# A nanobody interface with minor tail protein

The target was minor tail protein.

Target sequence: MAEGWTKDPGAKLDYHFDWIRWLEAGESITTSTFEVTAGLTVENTENVATNTTVWLSGGQRGQAYTITNRVVTSAGRIDERSAILRVRDR

Starting nanobody, numbered sequentially rather than by an antibody scheme: QVQLQESGGGLVQAGGSLRLSCAASERLDSIASVGWFRQAPGREREFLAQIFWYSGNAYYAESVKDRTTISRDNAKNTVYLEMNNLNADDTGIYFCAASGNFGSSNPELYDYWGQGTQVTVSS

A model of the two together, with the target as the first chain:
């Protein structure tokens, strides 16, 4: 990451996960939930076909946050993926 | 590591269209998404659109979604941005960027950046 996370006051930002490489052909996502490290707020969530979305607000410069997406698929599989978001100074 | 090169910038008449290309040098199999951003002098980078490399799913900034299309050609390792009905406010440097993990409107989450291509809209 070149610079740390910056957001406008009052704005929420969208983050999208593409699950297609983790799913079988023809498999889709039926439910999606997100857990985030304290300091971030989950404002909204959405899943469409093989993609999931979370809208996040909050976070402080110089902090790192773990975002965990847990899904249930059309085949009844349960899986999760995590990513680390780093908010850098400057 | 991925190197990105934008092309297709230049002078465009108001009411016209732009079509930009973002060619990747290699290793697109490690990329989750490619986004397009722009920056006018003295302003922050503005998100325009993002596409997921493998699924082809796209996301657009609300301010431009009615006149903007992002697409990709896997065989050419290239992502395209088309924008219609240009006006003077569309003048700026256009950047493509790539992320190994997310698609996002947040420019700071993109790991690799092109050098940018200038688009100037004349009246």
């Amino acid at each position: 990451m070149a610079e740390g996370w910056t957001k406008d006051p009052g704005a929420k930002l969208d983050y999208h996960f593409d699950w297609i490489r983790w799913l079988e052909a023809g498999e889709s996502i039926t439910t999606s939930t997100f857990e985030v490290t304290a300091g971030l707020t989950v404002e909204n969530t959405e899943n469409v076909a093989t993609n999931t979305t979370v809208w996040l607000s909050g976070g402080q410069r110089g902090q790192a946050y773990t975002i965990t997406n847990r899904v249930v698929t059309s085949a009844g599989r349960i899986d999760e993926r995590s990513a680390i978001l780093r908010v850098r100074d400057r | 590591q991925v190197q990105l090169q934008e092309s297709g910038g230049g002078l465009v008449q108001a009411g016209g269209s732009l079509r930009l290309s973002c060619a990747a040098s290699e290793r697109l199999d490690s990329i989750a998404s490619v986004g397009w951003f722009r920056q006018a002098p003295g302003r922050e980078r503005e998100f325009l659109a993002q596409i997921f490399w493998y699924s082809g799913n796209a996301y657009y900034a609300e301010s431009v979604k009615d006149r903007t299309t992002i697409s990709r050609d896997n065989a050419k390792n290239t992502v395209y941005l088309e924008m219609n009905n240009l006006n003077a406010d569309d003048t700026g440097i256009y950047f493509c960027a790539a992320s190994g993990n997310f698609g996002s409107s947040n420019p700071e989450l993109y790991d690799y950046w092109g050098q940018g291509t200038q688009v100037t809209v004349s009246s």

All structures and effects on binding here were computed, not measured, and reflect how a structure prediction model judged each interface.

## CDR3 and the aromatic contacts

The first mutant combined Y54E in CDR2 with F102Q in CDR3. In the parent, binder Tyr54 lay against target Arg21, and binder Phe102 against target Phe17 and Ala83. The pair ranked worse and was dropped. The mutant could not be placed reliably on the target. Trading aromatic rings for polar side chains may have cost useful packing, though neither substitution could be blamed alone.

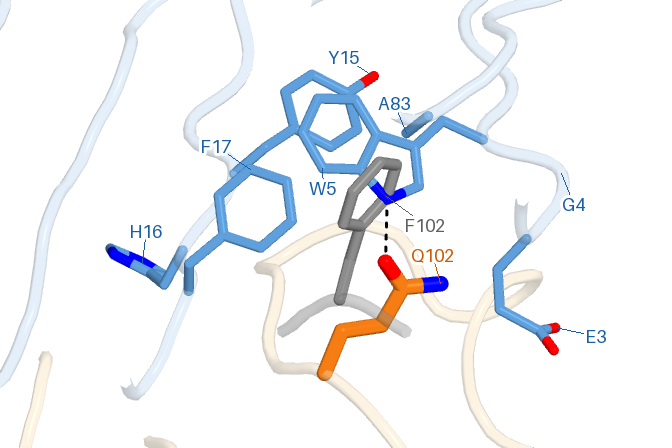
F102Q near target Tyr15, Phe17 and Ala83, with the old side chain in gray, the new one in orange and target residues in blue. Each close-up shows one of several predicted models, with close polar atoms joined by dashes; the text counts only contacts that most of the models share.

E108D shortened a CDR3 glutamate that touched and hydrogen-bonded to target Thr6. It scored about level with the parent, which was retained. The aspartate kept the hydrogen bond and formed a salt bridge with target Arg88, while binder Phe102 gained contact with target Glu3. Either acid seemed to serve in this setting.

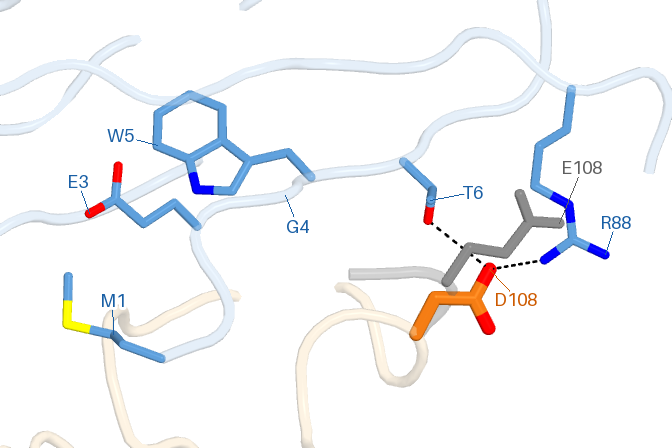
E108D with target Trp5, Thr6 and Arg88.

E108S replaced the same glutamate, beside target Thr6, with a small neutral residue. This mutant was expected to be a far weaker binder, and no dependable pose emerged. Since aspartate had been tolerated, the loss of negative charge was a likelier cause than shortening alone.

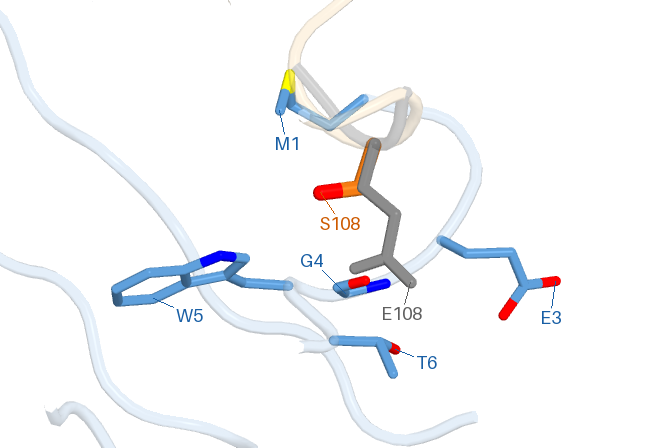
E108S laid onto the parent's pose, near target Glu3, Trp5 and Thr6.

S104A removed the hydroxyl of a CDR3 serine that hydrogen-bonded to the backbone of target Asp14. It scored far below the parent. Its position on the target was uncertain, but alanine's side chain cannot make that bond, which probably helped fasten the loop to the target strand.

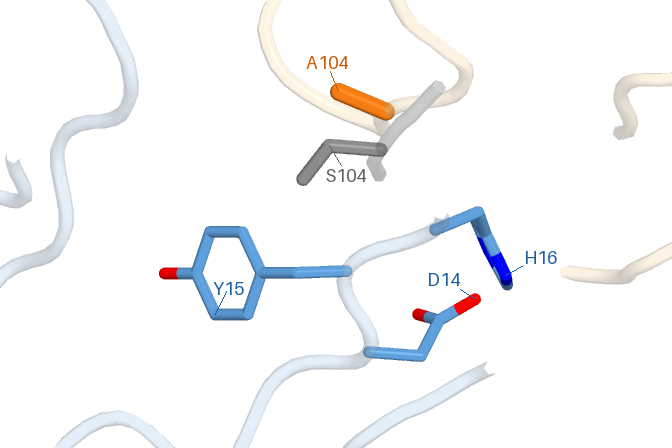
S104A beside target Asp14, Tyr15 and His16.

L109F put an aromatic ring in place of the CDR3 leucine resting on target Tyr15. The mutant ranked worse. The prediction did not settle on a bound arrangement, perhaps because the larger, stiffer side chain crowded this part of the interface.

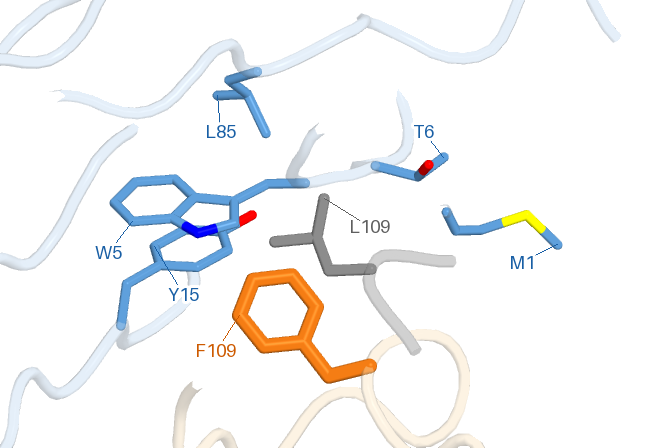
L109F among target Trp5, Tyr15 and Leu85.

F102V exchanged the binder ring that touched target Phe17 and Ala83 for a short, branched side chain. A weaker binder was expected, and its contacts could not be assigned with confidence. Valine is still hydrophobic, so this patch may have needed the reach or flat face of phenylalanine, a ring that the earlier glutamine also lacked.

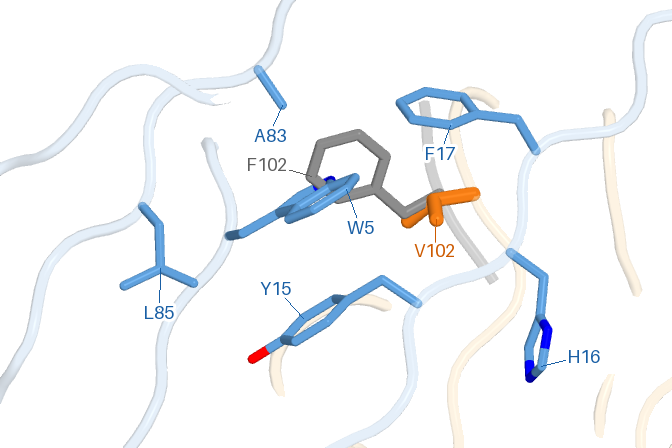
F102V facing target Tyr15, Phe17, Ala83 and Leu85.

G103R added a long, charged side chain where a CDR3 glycine made a backbone-to-backbone hydrogen bond with target His16. It ranked far worse than the parent. No trustworthy complex was predicted. Main chains must approach closely to pair, and arginine may have blocked that approach or disfavored a loop shape open to glycine.

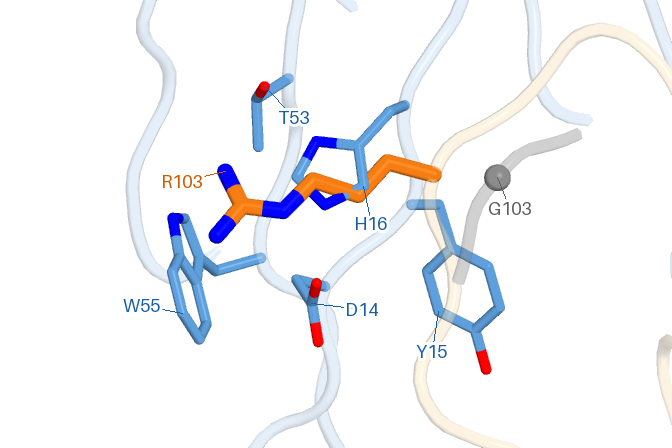
G103R overlaid on the parent's pose, with target His16, Thr53 and Trp55.

## CDR2, CDR1 and the base of CDR3

S55D changed a CDR2 serine that hydrogen-bonded to target Asp18 and touched target Ile20. The mutant scored below the parent, still the starting design, and its placement was unclear. Aspartate would have removed a hydrogen bond donor and set a negative charge beside another, a plausible source of repulsion.

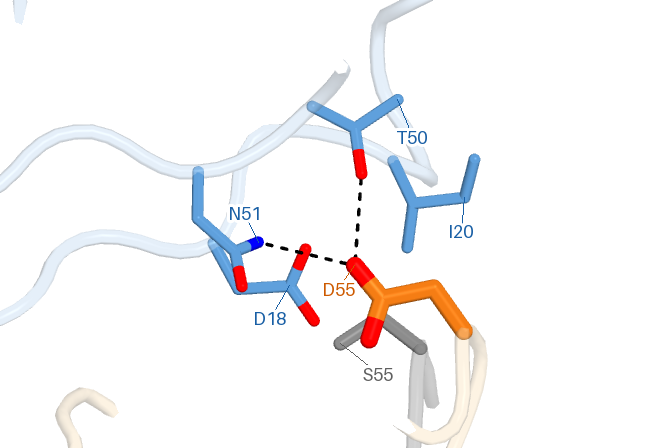
S55D near target Asp18, Ile20 and Asn51.

L109A trimmed the binder leucine on target Tyr15 to a methyl group. This mutant was expected to be a far stronger binder and became the parent. The alanine still touched target Tyr15, and binder Phe102 and Asn106 now packed against that residue too. Binder Asn101 reached target Ala83, while binder Asn57 lost its packing against target Asn51. Together with L109F, this suggested that less bulk at position 109 let the rest of CDR3 settle closer to the target.

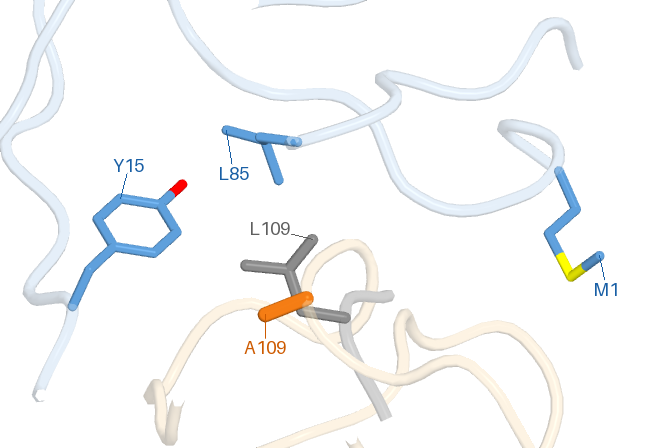
L109A with target Met1, Tyr15 and Leu85.

Y59S removed a CDR2 tyrosine that, in the new parent, leaned on target His16 and hydrogen-bonded to target Asn51. It ranked worse. The serine only grazed the histidine and made no bond to the asparagine, presumably because its hydroxyl sat too close to the binder's backbone to span the gap.

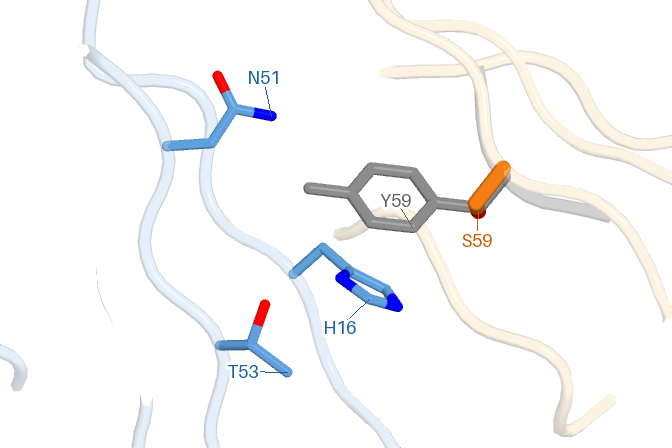
Y59S opposite target His16, Asn51 and Thr53.

The next mutant paired D29N in CDR1 with Y110R in CDR3. Binder Asp29 made a backbone hydrogen bond to target Arg21, whereas binder Tyr110 had no consistent target contact. The combination scored below the parent. The new Asn29 kept the backbone bond, and the new Arg110 found no regular partner. Elsewhere, binder Asn57 regained its packing against target Asn51, but binder Glu108 lost a hydrogen bond that it made in the parent to the backbone of target Arg88. An indirect disturbance of CDR3 was possible, but contacts at the substituted positions did not explain the result.

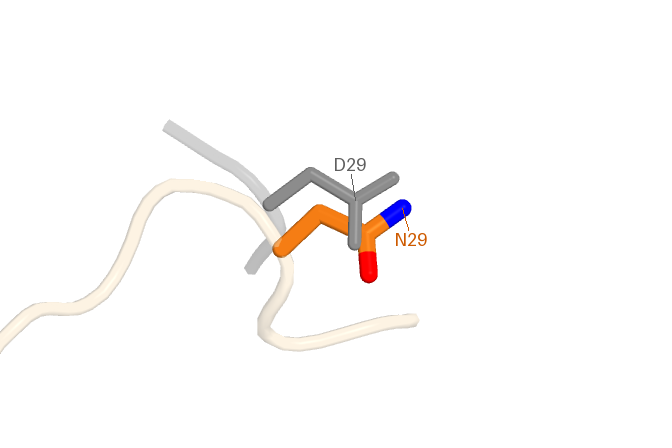
D29N, with no target residue close enough to be drawn.

## The polar contacts of CDR3 and CDR2

N106D and E108D were made together. In the parent, binder Asn106 touched target Trp5, Leu13 and Tyr15 and hydrogen-bonded to that tyrosine. Binder Glu108 now lay along target Val87 and Arg88, bonding to the arginine's backbone. The mutant ranked better, and both substitutions were carried forward.

Binder Asp106 kept the asparagine's contacts except for target Trp5. Binder Asp108 kept those of the glutamate and added salt bridges with target Arg88 and Arg90, and binder Phe102 gained contact with target Ile67. Better charge pairing with the target's basic C-terminal end was a likely contributor. However, E108D alone had made little difference in the starting design, so the gain could not be assigned to either substitution.

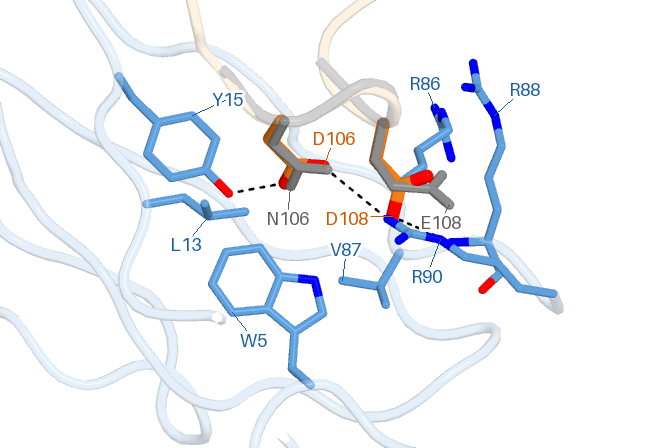
N106D and E108D with target Leu13, Tyr15, Val87, Arg88 and Arg90.

S104K and S105N enlarged neighboring CDR3 serines. Binder Ser104 bonded to the backbone of target Asp14 and touched target Tyr15, and binder Ser105 also hydrogen-bonded to that aspartate. The result scored far below the new parent, with no clear binding mode. Since both alanine and lysine at position 104 had appeared in poorly ranked mutants, a small hydroxyl probably suited this strand, although the share due to S105N was unknown.

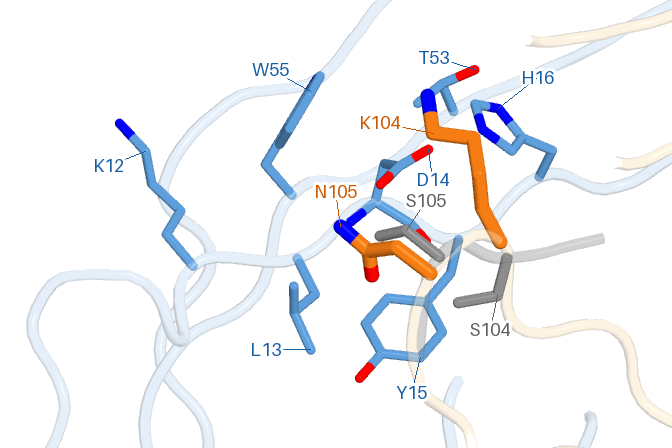
S104K and S105N laid onto the parent's pose, along target Lys12, Asp14 and Tyr15.

S55Y introduced a large ring at the CDR2 serine that bonded to target Asp18 and touched target Ile20. It was expected to be a much weaker binder. The model could not position it with confidence. Tyrosine carries its hydroxyl much farther out, so this result and S55D both pointed to a site suited to a small, neutral donor.

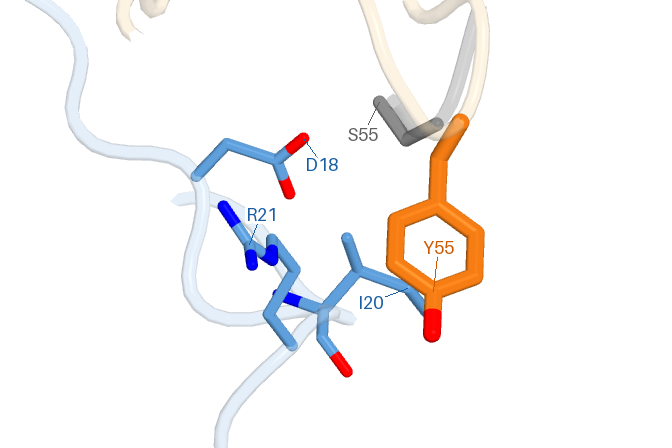
S55Y superimposed on the parent's pose, beside target Asp18, Ile20 and Arg21.

Also in CDR2, Y54L replaced the ring lying against target Arg21, and N57R replaced the asparagine that hydrogen-bonded to target Asn51. Together they ranked far worse, and the bound geometry was left unresolved. Leucine may have been a poorer partner for the target arginine than an aromatic face, or the new arginine may have been too long for its site. Neither was tested alone.

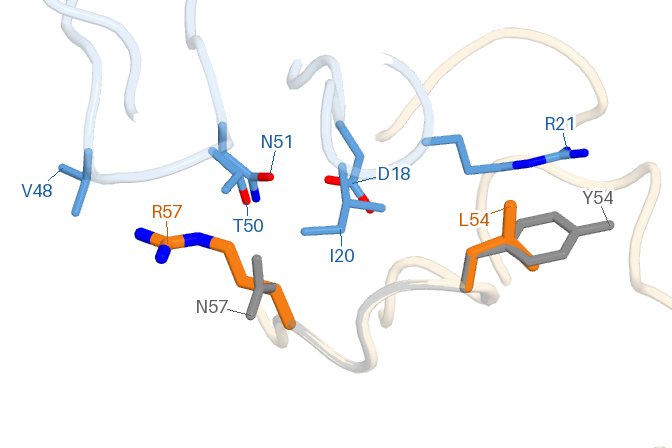
Y54L and N57R overlaid on the parent's pose, with target Asp18, Arg21 and Asn51.

G100Y and D108E were combined in CDR3. Binder Gly100 had no lasting contact with the target, while binder Asp108 lay along target Val87 and Arg88 and formed salt bridges with target Arg88 and Arg90. This mutant scored below the parent and was not kept. The tyrosine made no stable contact either. The glutamate preserved the packing, the backbone hydrogen bond and the salt bridge to target Arg88, but lost the bridge to target Arg90. The shorter acid may have fitted these arginines better, though replacing glycine could also have strained the loop.

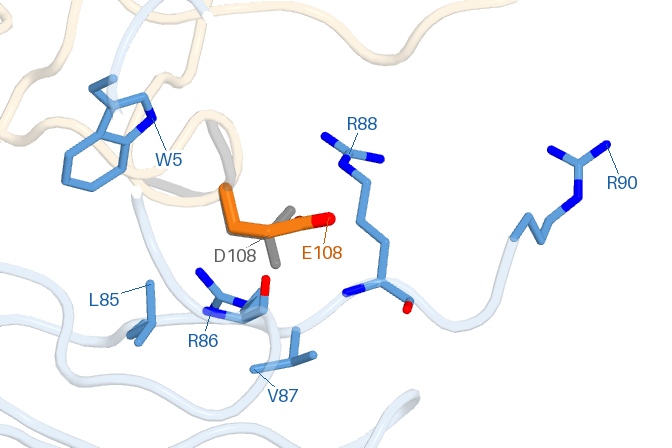
D108E near target Val87, Arg88 and Arg90.

## The whole interface

The best design overall was: QVQLQESGGGLVQAGGSLRLSCAASERLDSIASVGWFRQAPGREREFLAQIFWYSGNAYYAESVKDRTTISRDNAKNTVYLEMNNLNADDTGIYFCAASGNFGSSDPDAYDYWGQGTQVTVSS

It carried N106D, E108D and L109A, ranked far better than the starting nanobody, and had a confidently predicted interface.

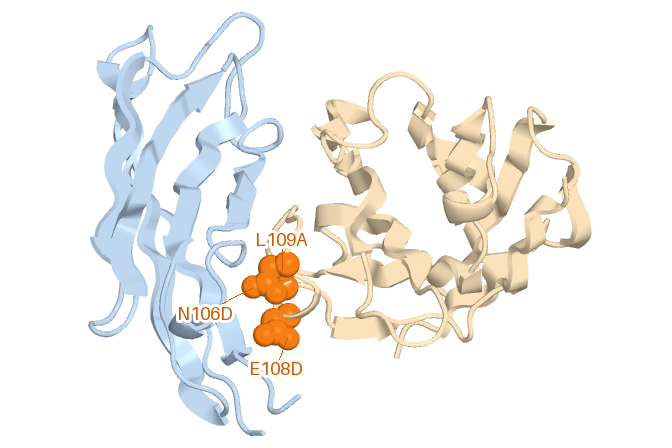
The final complex, with the target in pale blue, the binder in pale orange and the side chains changed by N106D, E108D and L109A as orange spheres.

The predictions favored a CDR3 fitted closely to the target strand from Leu13 to Asp18. On the binder, this meant Gly103 for backbone pairing, small hydroxyls at 104 and probably 105 for target Asp14, and Phe102 for the hydrophobic patch of target Tyr15, Phe17, Ile67, Ala83 and Leu85. Alanine at binder position 109 gave the clearest single gain. Position 108 favored an acid, with the best result from aspartate facing target Arg88 and Arg90, accompanied by binder Asp106 on target Tyr15.

In CDR2, the predictions favored Ser55 against target Asp18 and Tyr59 reaching target His16 and Asn51. Support for keeping binder Tyr54 and Asn57 came only from paired substitutions, and binder Phe52, which covered target His16 to Asp18 and Asn51, was never varied. The changes to avoid in the binder were added bulk at 55, 103, 104 or 109, a negative charge at 55, and loss of the hydroxyl at 104, the charge at 108 or the rings at 59 and 102.